The target is the bacterial endoribonuclease MazF.

Target sequence: MIRRGDVYLADLSPVQGSEQGGVRPVVIIQNDTGNKYSPTVIVAAITDGINKAKIPTHVEIEKKKYKLDKDSVILLEQIRTLDKKRLKEKLTFLSESKMIEVDNALDISLGLNNFDHHKS

Starting nanobody, numbered sequentially along the chain: EVQLVESGGGLVKPGGSLRLSCAASGFTISDYVMAWFRQAPGKEREFVSAIFVSGVTLYADSVKGRFTISRDNAKNSLYLQMNSLRAEDTAVYYCAAIPTEATGTDLDYWGQGTLVTVSS

Predicted structure:
């Protein structure tokens, strides 16, 4: 049911201090074996894409392509493990090509390679 | 009040060096992903370099090996050492602070920019 690349609203309460709380969109980045059998999932935070700085650990998602309320950005430097009970509504799912971008950003965020797609 | 103030821009010949500084006030840079962006006339703002809370650094391919990002948390300042400058490095350079979960805000902070001109 829960698959890698799905976008859910998630309840991030309770929070500490000035952390973001409430119900917010996340993308599932855990493998599908874990998604099936684990009581938890690994997610990356999604935030408003308006005027967001575009660093290599950020992946843009267009509202029109994924039927979202607004253009958004996945923050692969903001990874959390959540109990599945914190997942609320499924909003959409990302294409394979978008998940390749997510994979590249994860590699950068986790120090797994030094991958940059810029040309001189 | 939150402020990022860049300095150190100027005119330099190809092959030369400059060191950019960015002084932050009103927040603690050690809690943020700190980054340099640049914008050449008629082009979109592009990523140059970032330093993460952990101290991990990233570079755009076009500057890798020539530019070095660093920070001094005690002085609340970010730096960019630019060596082997080329005409294509001509741009307004911007300092940015990109929030993390620890910061309590979603808002990116930007400096006003400092002009770097590389010309014969």
């Amino acid at each position: 049911m829960i698959r890698r690349g799905d976008v859910y609203l998630a309840d991030l309460s309770p929070v500490q201090g000035s952390e973001q709380g409430g119900v917010r969109p996340v993308v599932i980045i855990q493998n599908d074996t874990g998604n099936k059998y684990s009581p938890t999932v690994i997610v990356a935070a999604i935030t408003d894409g308006i005027n967001k700085a575009k660093i290599p650990t950020h992946v843009e998602i267009e509202k029109k392509k994924y039927k979202l309320d607004k253009d958004s950005v996945i923050l692969l430097e903001q990874i959390r493990t959540l109990d599945k009970k914190r997942l609320k509504e499924k909003l959409t799912f990302l294409s394979e090509s978008k998940m390749i971008e997510v994979d590249n950003a994860l590699d950068i965020s986790l120090g797994l390679n030094n991958f940059d797609h810029h040309k001189s | 009040e939150v402020q990022l103030v860049e300095s150190g821009g100027g005119l330099v010949k190809p092959g030369g060096s400059l060191r950019l500084s960015c002084a932050a006030s009103g927040f603690t840079i050690s809690d943020y992903v700190m980054a340099w962006f640049r914008q050449a006339p008629g082009k979109e703002r592009e990523f140059v370099s970032a330093i993460f809370v952990s101290g991990v650094t990233l570079y755009a391919d076009s500057v890798k090996g020539r530019f070095t990002i660093s920070r001094d948390n005690a002085k609340n300042s970010l730096y960019l050492q630019m060596n082997s400058l080329r005409a294509e490095d001509t741009a307004v350079y911007y300092c940015a602070a990109i929030p993390t979960e620890a910061t309590g805000t979603d808002l990116d902070y930007w400096g006003q920019g400092t002009l770097v001109t590389v010309s014969s």

All the structures and effects on binding described here come from computational prediction, and none from a laboratory measurement.

## Mutant 1: position 98

The starting nanobody is the first template, the best design so far against which a mutant is judged. The swap is Ile98 to Met in its third binding loop, CDR3, where isoleucine rests against MazF's Ala53 and Ile55.

This mutant is a far poorer predicted binder and is set aside. It has no reliable placement on the target, so its contacts cannot be read. Both side chains are hydrophobic, which suggests that shape matters: compact, branched isoleucine may fit where the longer, more flexible methionine does not.

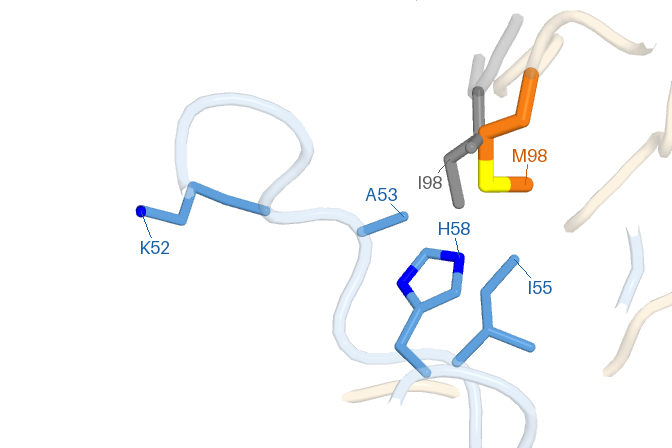
Ile98 to Met, with the old side chain in gray, the new one in orange and MazF's Lys52, Ala53, Ile55 and His58 in blue. Only one of the repeated predictions is pictured each time, with dashes for its possible hydrogen bonds; a bond that most other predictions lack is treated as absent in the text.

## Mutant 2: position 59

Tyr59 to Phe removes the hydroxyl from a CDR2 residue that has no lasting contact with MazF.

Predicted binding is about the same, and the template keeps tyrosine. Phenylalanine does not engage the target either, which probably explains the indifference. Elsewhere, the nanobody's Glu101 stops leaning on MazF's Arg80, at no evident cost.

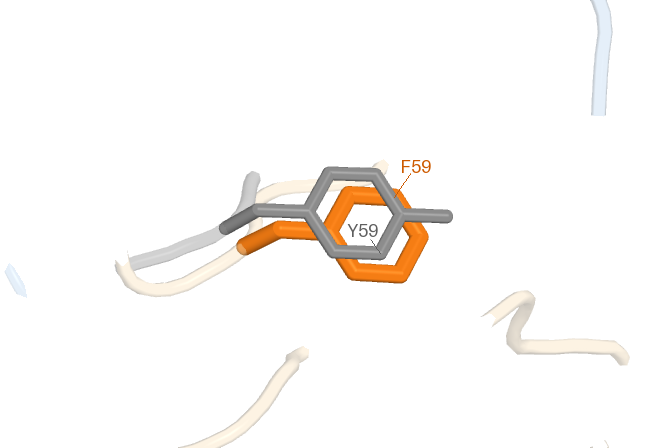
Tyr59 to Phe, with no MazF residue near enough to draw.

## Mutant 3: position 99

In CDR3, Pro99 to Ala replaces a ring that restrains the backbone and only grazes MazF's Lys52 and Gln78.

The result is a comparable predicted binder, so proline stays. Alanine brushes the same residues, and the nanobody's Glu101 gains a backbone hydrogen bond to target Gln78. The loop apparently does not depend on proline's stiffness.

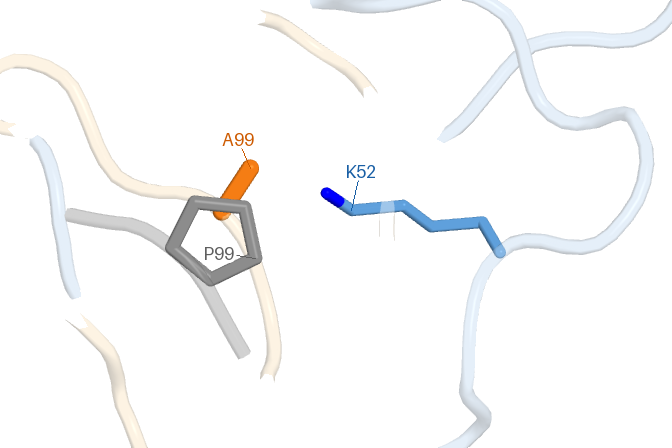
Pro99 to Ala beside MazF's Lys52.

## Mutant 4: positions 33, 100 and 106

Val33 to Tyr in CDR1 comes with Thr100 to Leu and Asp106 to Thr in CDR3. Val33 and Thr100 lightly touch MazF's Ile55 and Gln78, respectively, while Asp106 has a backbone hydrogen bond to its Lys52.

Together they make a far poorer predicted binder, and none is kept. No dependable bound structure emerges. The bulkier tyrosine or leucine might crowd the interface, but no single swap can be blamed.

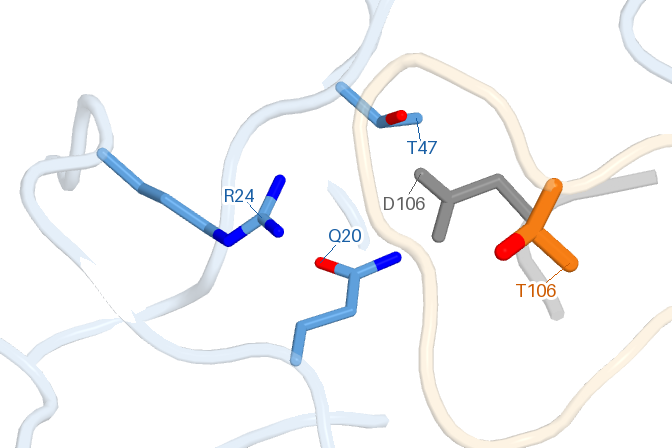
Asp106 to Thr, laid onto the template's pose, near MazF's Gln20, Arg24 and Thr47.

## Mutant 5: position 59

Tyr59 to Gly strips the whole side chain from this CDR2 position, where tyrosine has no steady hold on MazF.

The mutant is neither a better nor a poorer predicted binder, and the template stands. Glycine also forms no stable contact. Taken with the phenylalanine result, this suggests that the ring contributes little to the modelled interface.

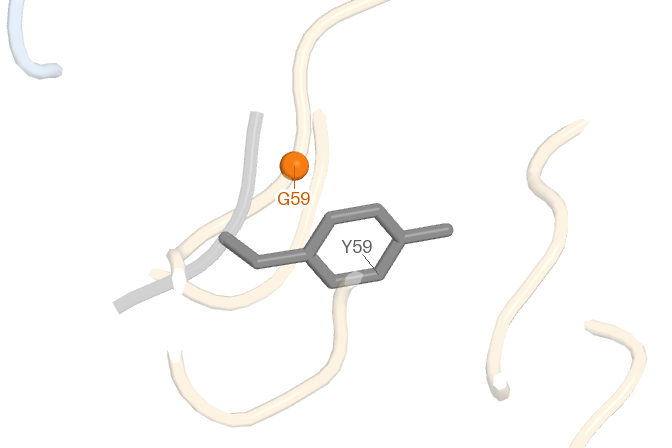
Tyr59 to Gly, with no target residue within drawing range.

## Mutant 6: position 101

Glu101 to Asn puts a shorter, neutral side chain in CDR3, where glutamate lies against MazF's Arg80.

As a predicted binder, the mutant is level with the template, which retains glutamate. Asparagine only skims target Gln78 and Arg80. An acid beside an arginine looks attractive, but here it seems to add little, perhaps because both groups are well solvated by water.

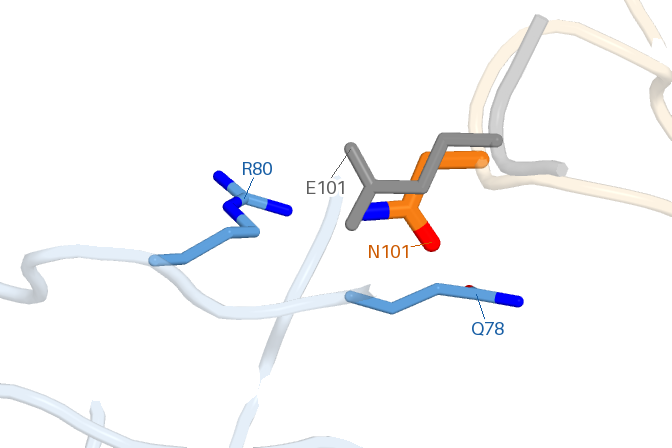
Glu101 to Asn near MazF's Gln78 and Arg80.

## Mutant 7: positions 100, 103 and 108

CDR3 takes three swaps: Thr100 to Gln, Thr103 to Arg and Asp108 to Gln. Thr100 grazes target Gln78, and Thr103 has no regular partner. Asp108 sits against MazF's Lys52, forms a salt bridge with it and hydrogen-bonds to the backbone of neighboring Ala53.

This is a poorer predicted binder, and it is dropped. Its position on MazF is uncertain. Neutral glutamine cannot preserve the salt bridge, a plausible cause, although the other swaps may contribute.

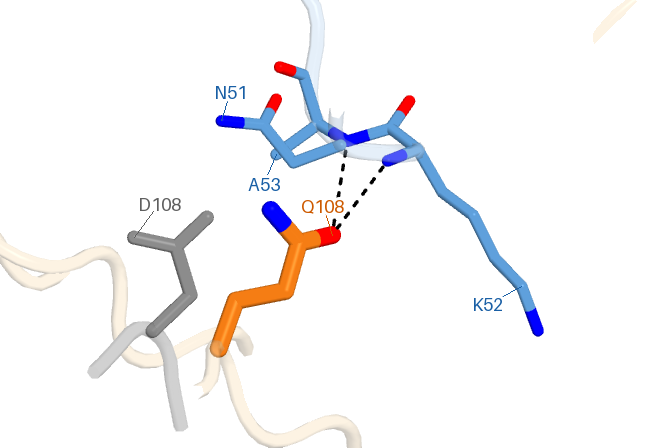
Asp108 to Gln beside MazF's Asn51, Lys52 and Ala53.

## Mutant 8: position 106

Asp106 to Glu lengthens a CDR3 side chain by one carbon and keeps its charge. The aspartate is linked to MazF's Lys52 by a backbone hydrogen bond.

Predicted binding hardly moves, and the swap is not adopted. Glutamate hydrogen-bonds to target Thr47 instead, so one polar interaction may simply compensate for the other.

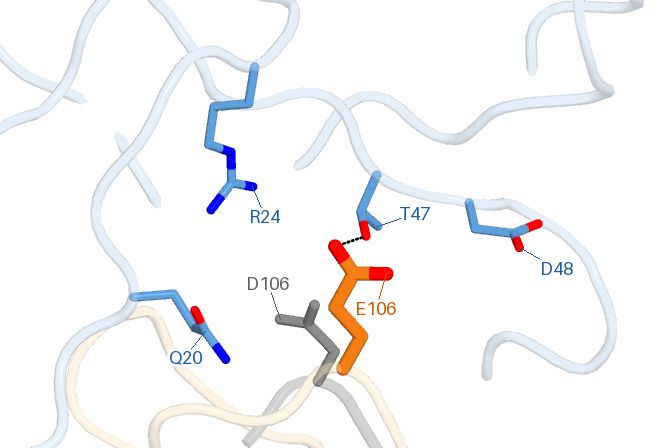
Asp106 to Glu among MazF's Gln20, Arg24, Thr47 and Asp48.

## Mutant 9: positions 33, 59 and 106

Each loop receives a swap: Val33 to Leu, Tyr59 to His and Asp106 to Ser. In the template, Val33 just reaches target Ile55, Tyr59 lacks a steady partner, and Asp106 has its backbone bond to target Lys52.

A poorer predicted binder results, leaving the template unchanged. It has no trustworthy pose to explain why. Positions 59 and 106 tolerate other single swaps, so suspicion falls on enlarging Val33, as in mutant 4. However, both mutants also put a small hydroxyl side chain at 106.

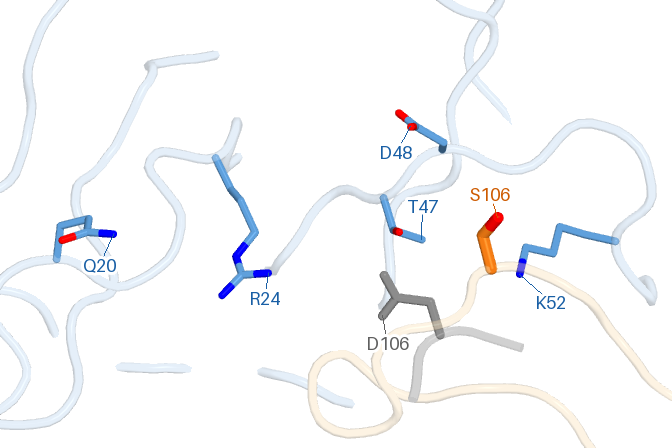
Asp106 to Ser near MazF's Arg24, Thr47 and Lys52.

## Mutant 10: position 108

Asp108 to Pro alters the CDR3 residue that pairs with the charge of MazF's Lys52 and hydrogen-bonds to the backbone of its Ala53.

The mutant is a far poorer predicted binder, with no convincing placement, and aspartate stays. Proline has no carboxylate for either interaction and also restricts the backbone. Both replacements tried here remove the acid, which supports a role for it, though proline may also distort the loop.

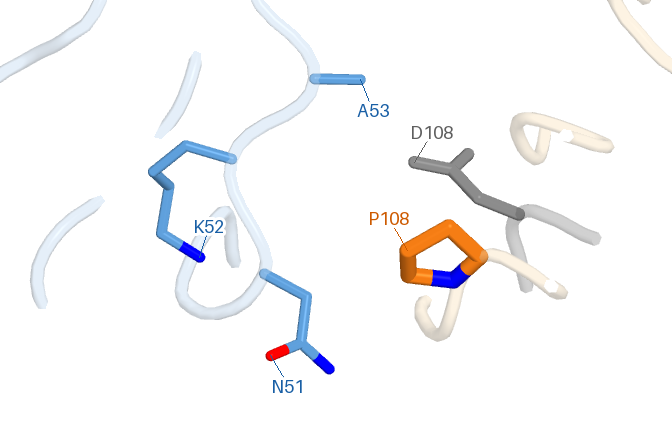
Asp108 to Pro next to MazF's Asn51, Lys52 and Ala53.

## Mutant 11: position 106

Asp106 to Tyr exchanges a small acid for a large aromatic ring at the CDR3 position that has a backbone hydrogen bond to target Lys52.

Mutant and template are similar predicted binders, so the template is retained. The backbone bond survives, and the nanobody's Val33 now meets MazF's Glu77. A bond made through the main chain can outlast a change of side chain, which may explain the tolerance.

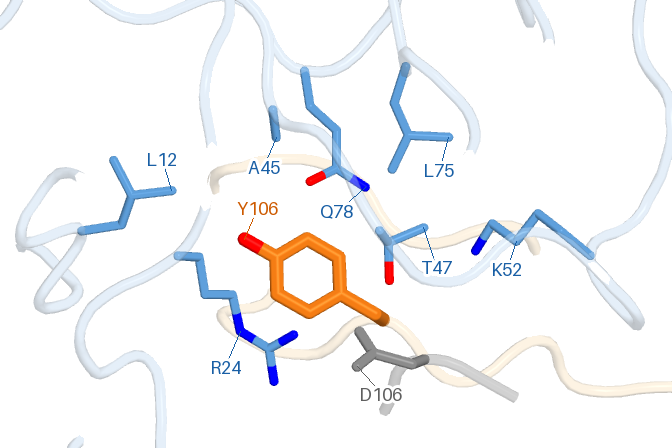
Asp106 to Tyr amid MazF residues including Arg24, Thr47, Lys52 and Gln78.

## Mutant 12: positions 52, 102 and 104

Phe52 to Asn in CDR2 is combined with Ala102 to Ser and Gly104 to Leu in CDR3. Phe52 presses on MazF's Ile55 and Thr57, while the other two make no consistent contact.

The combination is a far poorer predicted binder and is discarded. It cannot be placed on MazF with confidence. Small, polar asparagine is probably a poor substitute for a ring against isoleucine, but losing the flexibility of Gly104 could matter too.

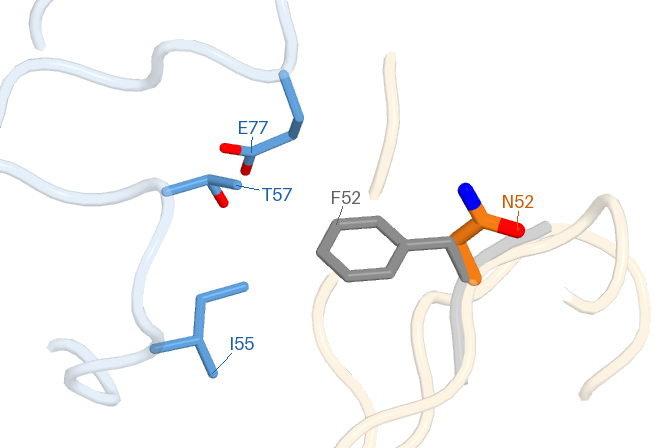
Phe52 to Asn, laid onto the template's pose, with MazF's Ile55, Thr57 and Glu77.

## Mutant 13: positions 52, 98 and 104

Here the swaps are Phe52 to Trp, Ile98 to Glu and Gly104 to Met. Phe52 and Ile98 both lie against MazF's Ile55, also reaching its Thr57 and Ala53, respectively. Gly104 has no steady partner.

This too is a far poorer predicted binder, without a reliable pose, and nothing carries forward. Burying a charge against hydrophobic residues is costly, so Glu98 is a likely culprit, especially as even methionine fares badly there. The other swaps are not tested separately.

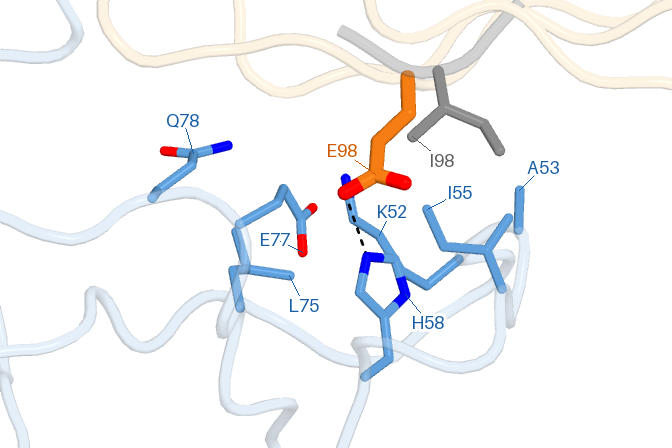
Ile98 to Glu, with MazF residues including Ala53, Ile55, His58 and Glu77.

## Mutant 14: positions 58, 102 and 103

Leu58 to Tyr in CDR2 accompanies Ala102 to Ser and Thr103 to Val in CDR3. Leu58 nestles against MazF's Pro56 and Ile108, whereas neither CDR3 residue holds on to the target.

The mutant is a better predicted binder and becomes the template, with all three swaps. Tyr58 covers the same residues as leucine, Ser102 and Val103 remain unengaged, and the nanobody's Asp106 gains a hydrogen bond to target Thr47. Aromatic rings often stack well on proline, making Tyr58 an appealing explanation, but the CDR3 swaps could also help by adjusting the loop.

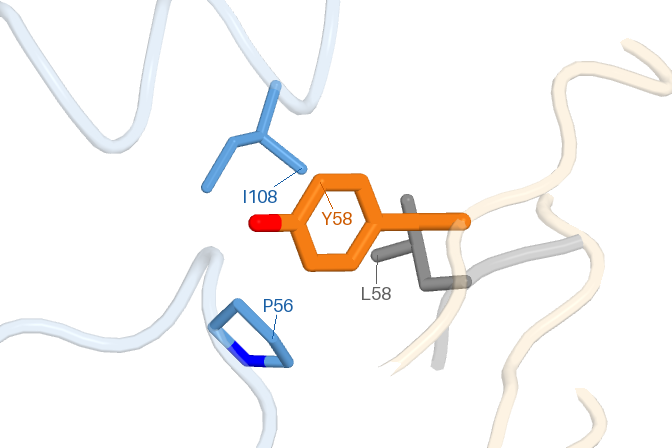
Leu58 to Tyr against MazF's Pro56 and Ile108.

## Mutant 15: position 101

Glu101 to Leu makes this CDR3 position hydrophobic. In the new template, glutamate lies along MazF's Arg80, forms a salt bridge with it and has a backbone hydrogen bond to target Gln78.

Leucine gives a better predicted binder and enters the template. It fits against MazF's Ala45, Gln78 and Arg80, keeps the bond to Gln78 and adds a hydrogen bond between its own backbone and that of target Gln20. Nearby in the loop, Thr100 settles against Gln78, while Pro99 loses a backbone bond to it. Since asparagine made little difference on the earlier template, the gain probably comes from nonpolar packing more than from removing the charge.

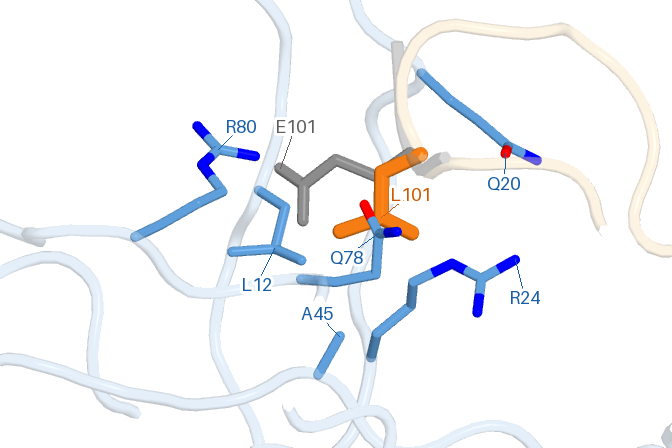
Glu101 to Leu among MazF residues including Gln20, Ala45, Gln78 and Arg80.

## Mutant 16: position 102

Ser102 to Asp places a negative charge at the next CDR3 position, where serine makes only glancing contact with MazF's Ser18 and Glu19.

The outcome is a better predicted binder, which takes over as the template. Aspartate forms a salt bridge with target Arg80, the partner that Glu101 once had. It also sits near the like charge of target Glu19, but the attraction appears to outweigh that repulsion.

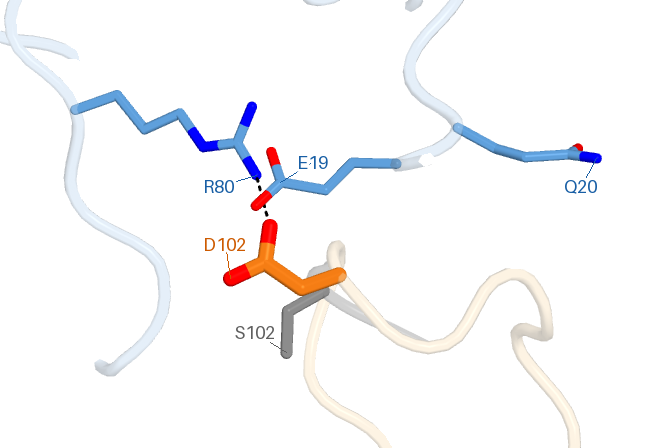
Ser102 to Asp with MazF's Glu19, Gln20 and Arg80.

## Mutant 17: position 102

Asp102 to Gly removes the CDR3 side chain that pairs with MazF's Arg80 and lies close to its Glu19.

With glycine the nanobody is a poorer predicted binder, so aspartate remains. The position loses steady contact with MazF, although the loop's Pro99 regains its backbone bond to target Gln78. Glycine and serine both trail aspartate, which points to the salt bridge as the useful feature.

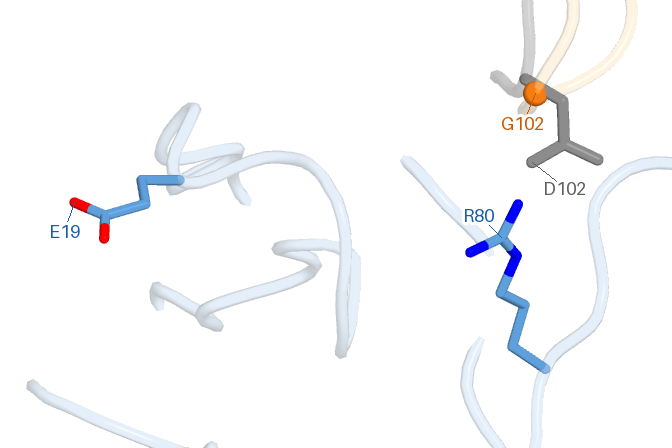
Asp102 to Gly near MazF's Glu19 and Arg80.

## The best design

Mutant 16 is the best overall, carrying Leu58 to Tyr, Glu101 to Leu, Ala102 to Asp (by way of serine) and Thr103 to Val. It is a far better predicted binder than the starting nanobody, though its interface is modelled with only moderate confidence.

Final sequence: EVQLVESGGGLVKPGGSLRLSCAASGFTISDYVMAWFRQAPGKEREFVSAIFVSGVTYYADSVKGRFTISRDNAKNSLYLQMNSLRAEDTAVYYCAAIPTLDVGTDLDYWGQGTLVTVSS

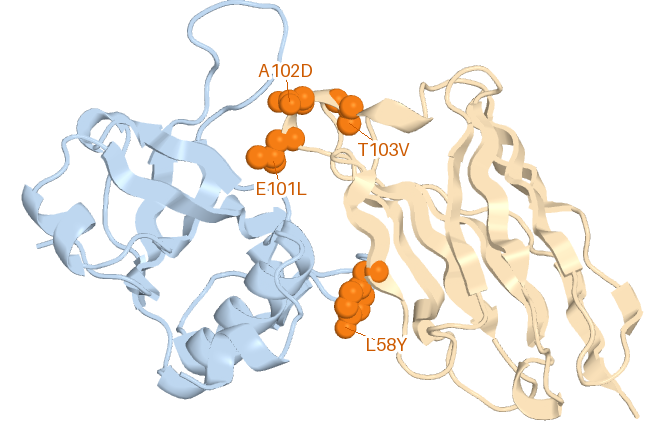
The final complex, with MazF in pale blue, the nanobody in pale orange and the side chains that differ from the start as orange spheres.

## What MazF wants from a binder

The predictions favor a hydrophobic surface around MazF's loop from Ala53 to Thr57. The nanobody supplies it with framework residues Phe37, Phe47 and Trp110, none of them varied here, together with Phe52, Tyr58 and a branched Ile98. Tyr58 also reaches the target's helix at Ile108, though its benefit is never isolated. A second patch, around MazF's Ala45, Gln78 and Arg80, prefers nonpolar leucine at binder position 101.

Beside these patches, the predictions favor acids that meet the target's positive charges: Asp108 for Lys52 and Asp102 for Arg80. The binder's Asp106 ends up bonding with MazF's Arg24, Thr47 and Lys52, yet the starting template accepts glutamate or tyrosine there. The single swaps at binder positions 59 and 99 change little.

The swaps to avoid for predicted binding are methionine at 98, proline at 108 and glycine at 102. More tentatively, because the evidence comes from combined swaps, the predictions also disfavor a charge at 98, a neutral amide at 108, extra bulk at 33, and replacing Phe52 or Gly104.